# Fitting a helical minibinder to a chordin CHRD domain

A tryptophan sits on a strand of this CHRD domain from Xenopus laevis chordin, with a tyrosine two places along and charged residues nearby. The domain is our target, and the binder is a helical miniprotein of 73 residues.

Target sequence: CDTLQSVLSGGDALNPTKTGAVGSASITLHENGTLEYQIQIAGTMSTVTAVTLETKPRRKTKRNILHDMSKDYHDGRVWGYWIDANARDLHMLLQSELFLNVATKDFQEGELRGQITPLLY

Starting binder: QSIKEILKSLGSLEEKADFIRKVARGSKGDPFEGHRKMGAIILEVVKDKETRKELFDIAREAFWEVEEARANQ

In silico complex, binder last:
Amino acid sequence: CDTLQSVLSGGDALNPTKTGAVGSASITLHENGTLEYQIQIAGTMSTVTAVTLETKPRRKTKRNILHDMSKDYHDGRVWGYWIDANARDLHMLLQSELFLNVATKDFQEGELRGQITPLLY
Amino acid sequence: QSIKEILKSLGSLEEKADFIRKVARGSKGDPFEGHRKMGAIILEVVKDKETRKELFDIAREAFWEVEEARANQ
């Protein structure tokens, strides 16, 4: 198992926001290739509309969503599994090339964002 | 007999799904935590990738239904 983490903030959003909201995530890559995610989100300025796993955009104008976690969101908490990640997706994860994004009604492209990085010992 | 042992022993997707729904309906605690604990069990005992995917969805829906039912009381 590999453990990764992310701290989500408005300053990291693709279009930075002045939100006081914060998020934190714990991500586990299981030996069978399953990615387990647990995310806590607090203090958003409006209703959360989507929680997504995304690549770093090549251009600022185009987001690339790898996995939509929105069905796993409830009351500021996200927990779920991504079992369809392929080898390229997992490689990007381990190279810190993937990000979590939280979109809200007032910030439909993202209120909070955080890079996913390995939890090193 | 534990939830884990029962889920492991059931032979079909539908039997496992019905059991998961029964567990959710009988649960007493926070539905989010119940869902998380059930997901961990599914990950551990269900090895087939496609079956696991369907049971994760069934568990999510079952515990969400409990949350909605309690909100309407």
């Amino acid at each position: 198992c590999d453990t990764l983490q992310s701290v989500l903030s408005g300053g990291d959003a693709l279009n930075p926001t002045k939100t006081g909201a914060v998020g934190s995530a714990s991500i586990t890559l299981h030996e069978n290739g399953t990615l387990e995610y647990q995310i806590q989100i607090a203090g958003t300025m409006s209703t959360v509309t989507a929680v997504t796993l995304e690549t770093k955009p090549r251009r600022k104008t185009k987001r690339n969503i790898l996995h939509d976690m929105s069905k796993d969101y409830h009351d500021g908490r996200v927990w779920g599994y991504w079992i369809d990640a392929n080898a390229r997706d997992l490689h990007m994860l381990l190279q810190s090339e993937l990000f979590l994004n939280v979109a809200t009604k007032d910030f439909q492209e993202g209120e909070l964002r955080g890079q996913i990085t390995p939890l090193l010992y | 007999q534990s939830i884990k042992e029962i889920l492991k022993s059931l032979g079909s997707l539908e039997e496992k799904a019905d059991f998961i729904r029964k567990v959710a309906r009988g649960s007493k605690g926070d539905p989010f935590e119940g869902h998380r604990k059930m997901g961990a069990i599914i990950l551990e005992v269900v090895k087939d990738k496609e079956t696991r995917k369907e049971l994760f969805d069934i568990a999510r829906e079952a515990f969400w239904e409990v949350e909605e039912a309690r909100a309407n009381q």

The structures and binding effects described here may be plausible, but all are computed and none is measured. The starting binder, which has no reliably modelled position on the target, is the current lead as we begin.

## 1. L43->H + W64->M

With L43->H + W64->M, predicted binding is improved, and this design becomes the current lead. The binder now settles into a defined position. Its H43, on helix 3, lies against target H30, T34 and Y81, while its M64, on helix 4, meets target H74. A flat ring may suit the first patch better than branched leucine, and flexible methionine may be easier to accommodate than tryptophan, but either edit could account for the gain.

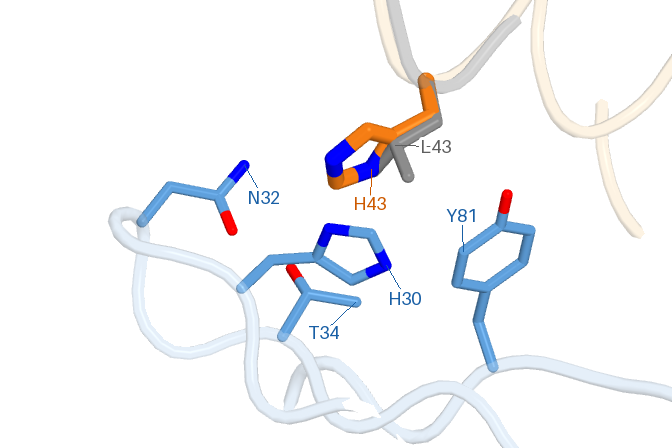
L43->H beside target H30, N32, T34 and Y81, with the old side chain gray, the new one orange and target residues blue. Only one of the repeated predictions is pictured each time, with dashes for its possible hydrogen bonds; the text follows the consensus of the predictions, so the two can differ.

## 2. G39->Q + H43->F

Predicted binding is reduced by G39->Q + H43->F, so neither edit is kept. In the current lead these helix 3 positions are a turn apart, with G39 grazing target W79 and Y81, and H43 also reaching Y81. After the edits, the binder cannot be placed with confidence. Enlarging both neighbours may disturb how the helix sits in this background, though there are no dependable new contacts to implicate either one.

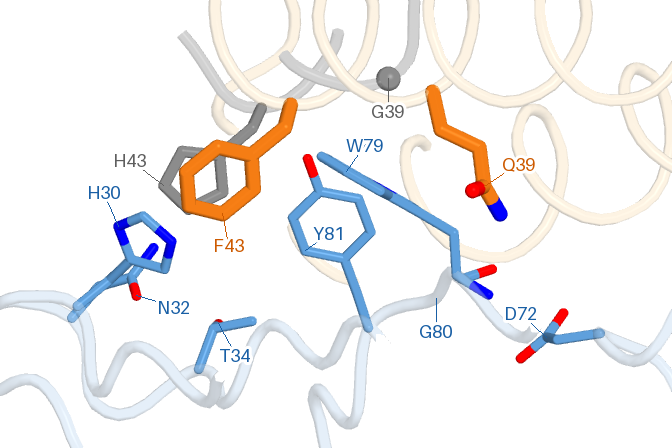
G39->Q + H43->F near target H30, T34, W79 and Y81.

## 3. R36->F + R60->E

The modelled interface deteriorates sharply with R36->F + R60->E, and the current lead stands. Before the edits, binder R36 rests on target W79 and hydrogen-bonds to target Q38, while binder R60 forms a salt bridge with target D72. Afterwards there is no reliable pose. R60 also lies close to the positive target K71, which might welcome a glutamate, but reversing the charge would put an acid beside D72. That is a plausible cost, as is losing the hydrogen bond from R36.

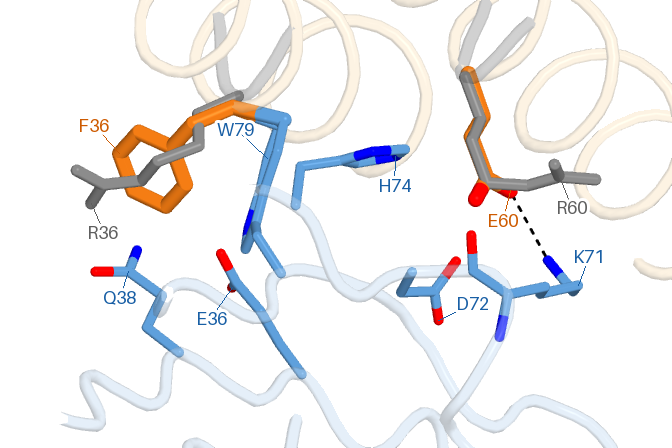
R36->F + R60->E with target Q38, K71, D72 and W79.

## 4. F32->I + M64->T

F32->I + M64->T greatly reduces predicted binding and is discarded. In the current lead, F32 on helix 3 covers target R77 and W79, and M64 touches target H74. The edited binder has no well-defined position. Both replacements are shorter and beta-branched, so they may lack the reach of the originals, and threonine also favors a helix less than methionine does.

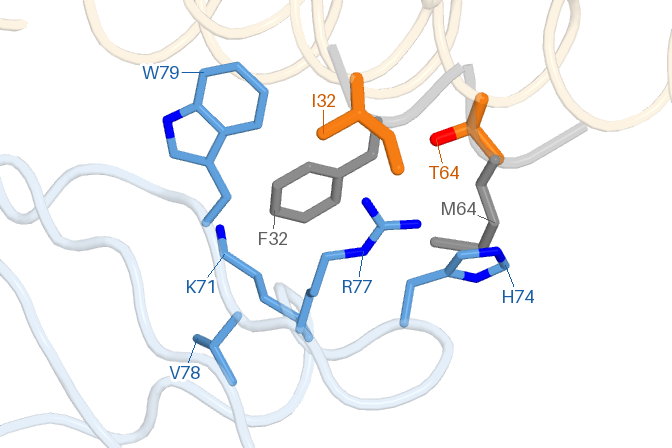
F32->I + M64->T alongside target H74, R77 and W79.

## 5. H43->N + F56->L

After H43->N + F56->L, predicted binding is essentially unchanged, and the current lead stays. Binder N43 keeps target Y81 and hydrogen-bonds to target N32, but gives up the histidine's packing against H30 and T34. On helix 4, L56 touches target Y81 as the phenylalanine does, and adds target I83. Binder K49 meanwhile loses its hydrogen bond to the I83 backbone. The gains and losses appear to cancel.

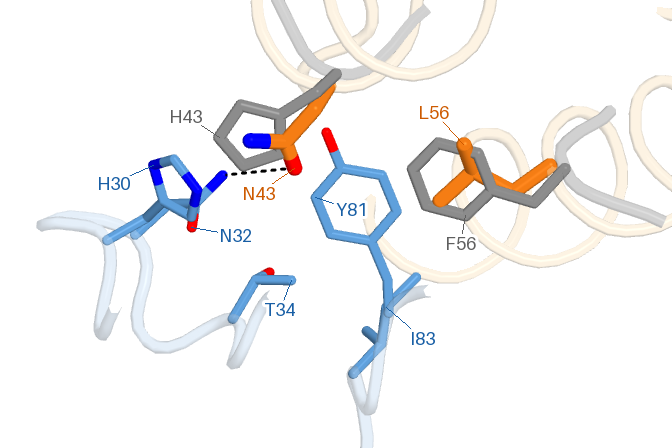
H43->N + F56->L among target H30, N32, T34, Y81 and I83.

## 6. A40->S + H43->F

The modelled interface improves slightly with A40->S + H43->F, and both edits are carried forward. Binder S40 only brushes target Y81, just like alanine. F43 retains the histidine's contacts with target H30, T34 and Y81 and extends to target N32. The larger, less polar ring may cover this patch a little better, although serine could contribute too. Phenylalanine here is evidently tolerable, despite design 2.

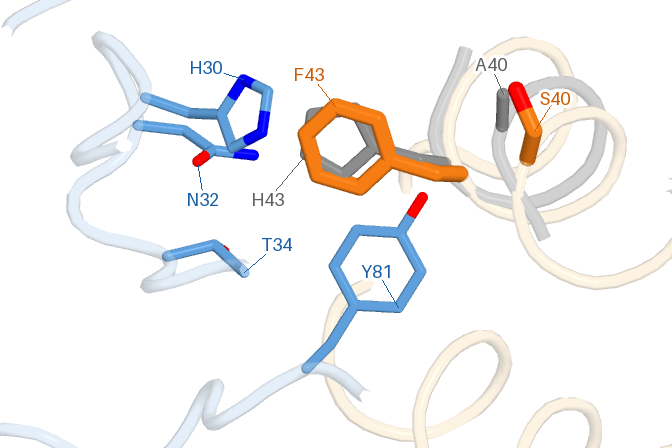
A40->S + H43->F facing target H30, N32, T34 and Y81.

## 7. S40->V + E67->L

With S40->V + E67->L, predicted binding is much reduced, and the pair is dropped. In the current lead, E67 on helix 4 leans on target H74 and hydrogen-bonds to it, while S40 sits at the edge of target Y81. The new pose is uncertain. A leucine side chain cannot make that hydrogen bond, and branched valine may crowd helix 3, so either could be responsible.

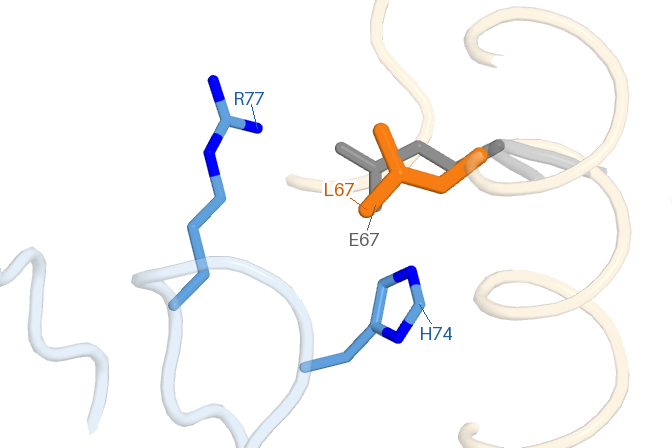
E67->L near target H74 and R77, with the old binder overlaid on the new pose.

## 8. F32->W

The single edit F32->W reduces predicted binding, so phenylalanine stays. Its ring nestles among target H74, R77, V78 and W79, whereas the tryptophan version finds no convincing placement. Aromatic character alone is therefore not enough. The indole is probably too large or awkwardly shaped, and the isoleucine of design 4 is consistent with a site that is particular about shape.

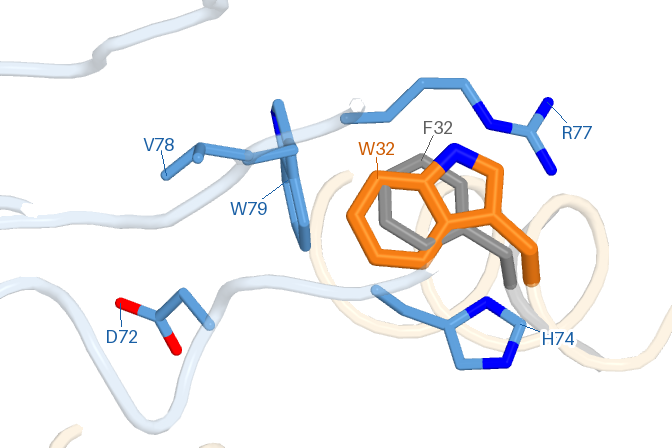
F32->W among target D72, H74, R77, V78 and W79.

## 9. R60->W + E67->W

R60->W + E67->W makes the modelled interface deteriorate severely, and the current lead is retained. The edits remove the side chains that form the salt bridge to target D72 and the hydrogen bond to target H74, and no trustworthy pose remains. Extra aromatic surface seems a poor substitute for matched polar partners along this stretch of helix 4.

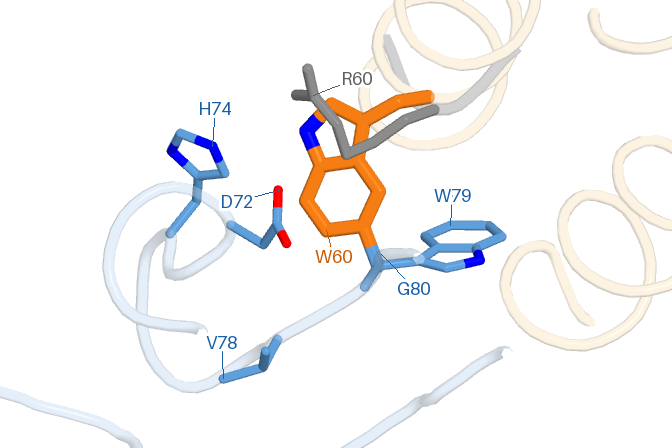
R60->W with target D72, H74 and W79, the old binder superimposed on the new pose.

## 10. F43->H + I58->L

Predicted binding is reduced with F43->H + I58->L, and neither edit is adopted. Binder H43 still lies against target H30, T34 and Y81, and exchanges packing on target N32 for a hydrogen bond. Binder R36 and K49 even gain contacts, with target Q38 and D84 respectively, so the contacts do not readily explain the loss. A preference for phenylalanine would agree with design 6, but binder position 58, which has no persistent target contact in either form, could matter through the fold.

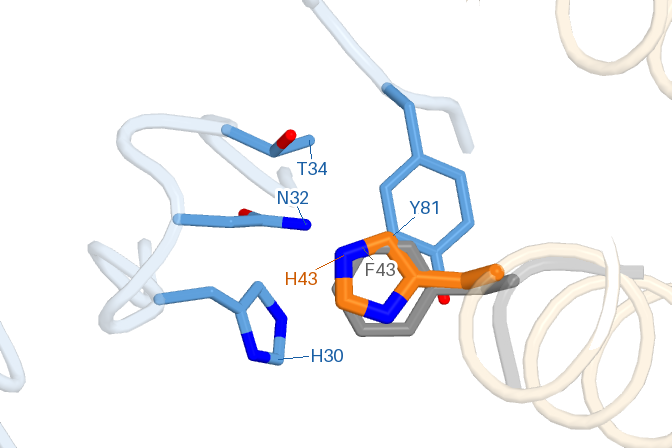
F43->H against target H30, N32, T34 and Y81.

## 11. K53->Y + R60->Q

For K53->Y + R60->Q, predicted binding is greatly reduced, leaving the current lead in place. Binder K53 normally lies along target I83 and pairs with target D84, while binder R60 pairs with target D72. Neutral replacements can form neither salt bridge, and the binder's position becomes unreliable. Each design so far that replaces R60 fares very poorly, which suggests that it matters, although a second edit always accompanies it.

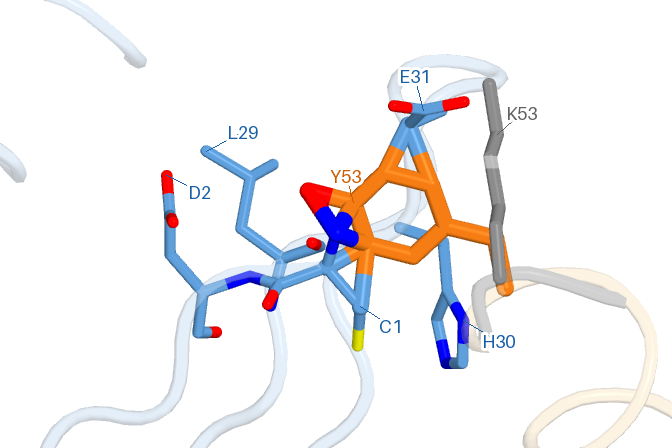
K53->Y with target C1, D2, L29, H30 and E31, the old binder laid over the new pose.

## 12. H35->R

H35->R improves the modelled interface and enters the current lead. The histidine, on helix 3, makes no lasting contact with the target. Arginine forms a salt bridge with target D72, lies against target W79 and hydrogen-bonds to the backbone of both. Binder K53 also gains packing against target D84. Here the credit belongs to one edit, probably because arginine has the length to cross the gap and a guanidinium group suited to both an acid and backbone carbonyls.

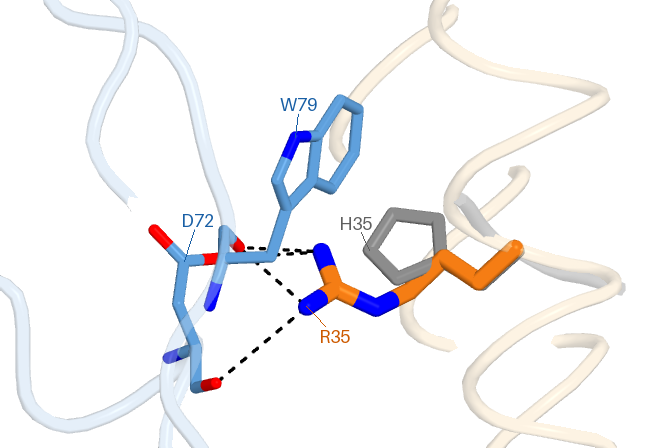
H35->R next to target D72 and W79.

## 13. E50->K + F56->L

E50->K + F56->L leaves predicted binding about the same and is not carried forward. Binder E50 sits near the like-charged target D84, and lysine removes that apparent repulsion without finding a steady partner. Binder L56 preserves the contact with target Y81. Elsewhere, binder R52 picks up target I83 while binder M64 loses target H74. Together with design 5, this suggests that leucine can stand in for phenylalanine at position 56.

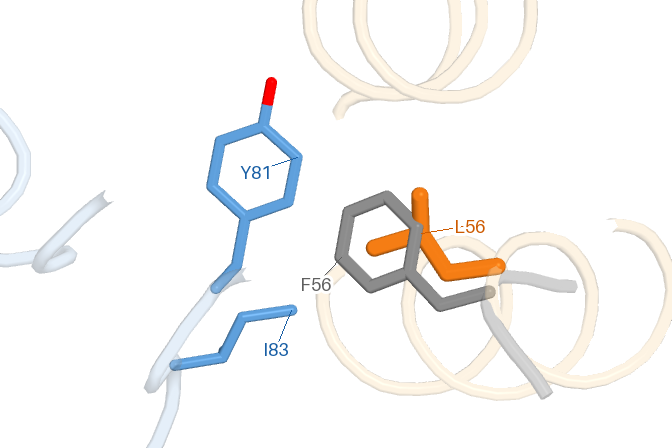
F56->L beside target Y81 and I83.

## 14. I3->E + G39->Q

With I3->E + G39->Q, predicted binding is greatly improved, and this becomes the current lead. Where glycine hardly reaches the target, binder Q39 lies against target W79 and Y81. Binder R35 adds packing on target D72, binder E50 no longer sits close to target D84, and binder M64 loses target H74.

Filling the space beside the aromatic rings is the likeliest explanation. However, position 3 on helix 1 could act indirectly, even though neither residue there steadily touches the target. The same glutamine accompanies F43 in design 2, where predicted binding is reduced, so its effect seems to depend on the background, which now includes E3, R35 and S40.

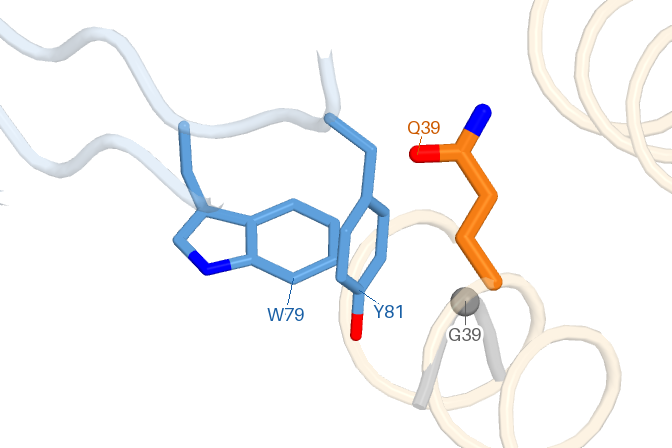
G39->Q alongside target W79 and Y81.

## The resulting binder

Design 14 is the best overall, with a confidently modelled interface and predicted binding far better than at the start. It carries I3->E + H35->R + G39->Q + A40->S + L43->F + W64->M.

Final sequence: QSEKEILKSLGSLEEKADFIRKVARGSKGDPFEGRRKMQSIIFEVVKDKETRKELFDIAREAFMEVEEARANQ

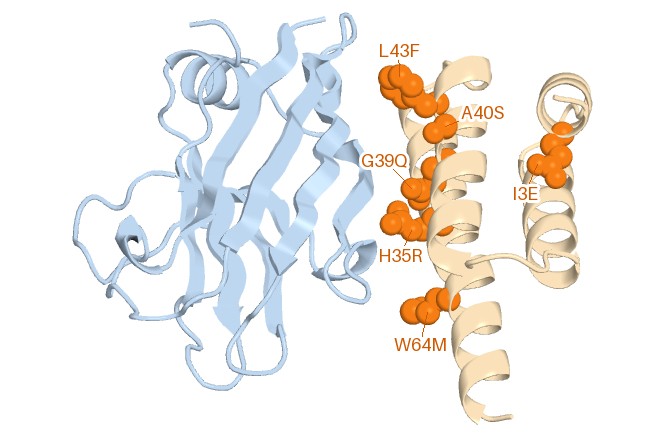
The whole final complex, with the target pale blue, the binder pale orange and side chains that differ from the start as orange spheres.

## What this target wants

The predictions favor a binder that covers target W79 and Y81 and pairs with the charges around them. On binder helix 3, that means a phenylalanine-sized ring at 32, arginine at 35 to reach target D72 and the nearby backbone, and the long side chains of R36 and Q39 against target W79. Phenylalanine appears modestly preferred at 43, and binder D30 and E33 supply acids for target R77.

On helix 4, the predictions favor a hydrophobic residue at 56, either phenylalanine or leucine, against target Y81. Around it, positive K53 and R60 pair with target D84 and D72, and E67 hydrogen-bonds to target H74. The contact from binder M64 appears dispensable.

They argue against tryptophan at binder position 32 and, with less certainty about each individual edit, against trading R36, K53, R60 or E67 for side chains that cannot keep their polar partners. An edit that disappoints in one combination can still be worth revisiting once its neighbours have changed.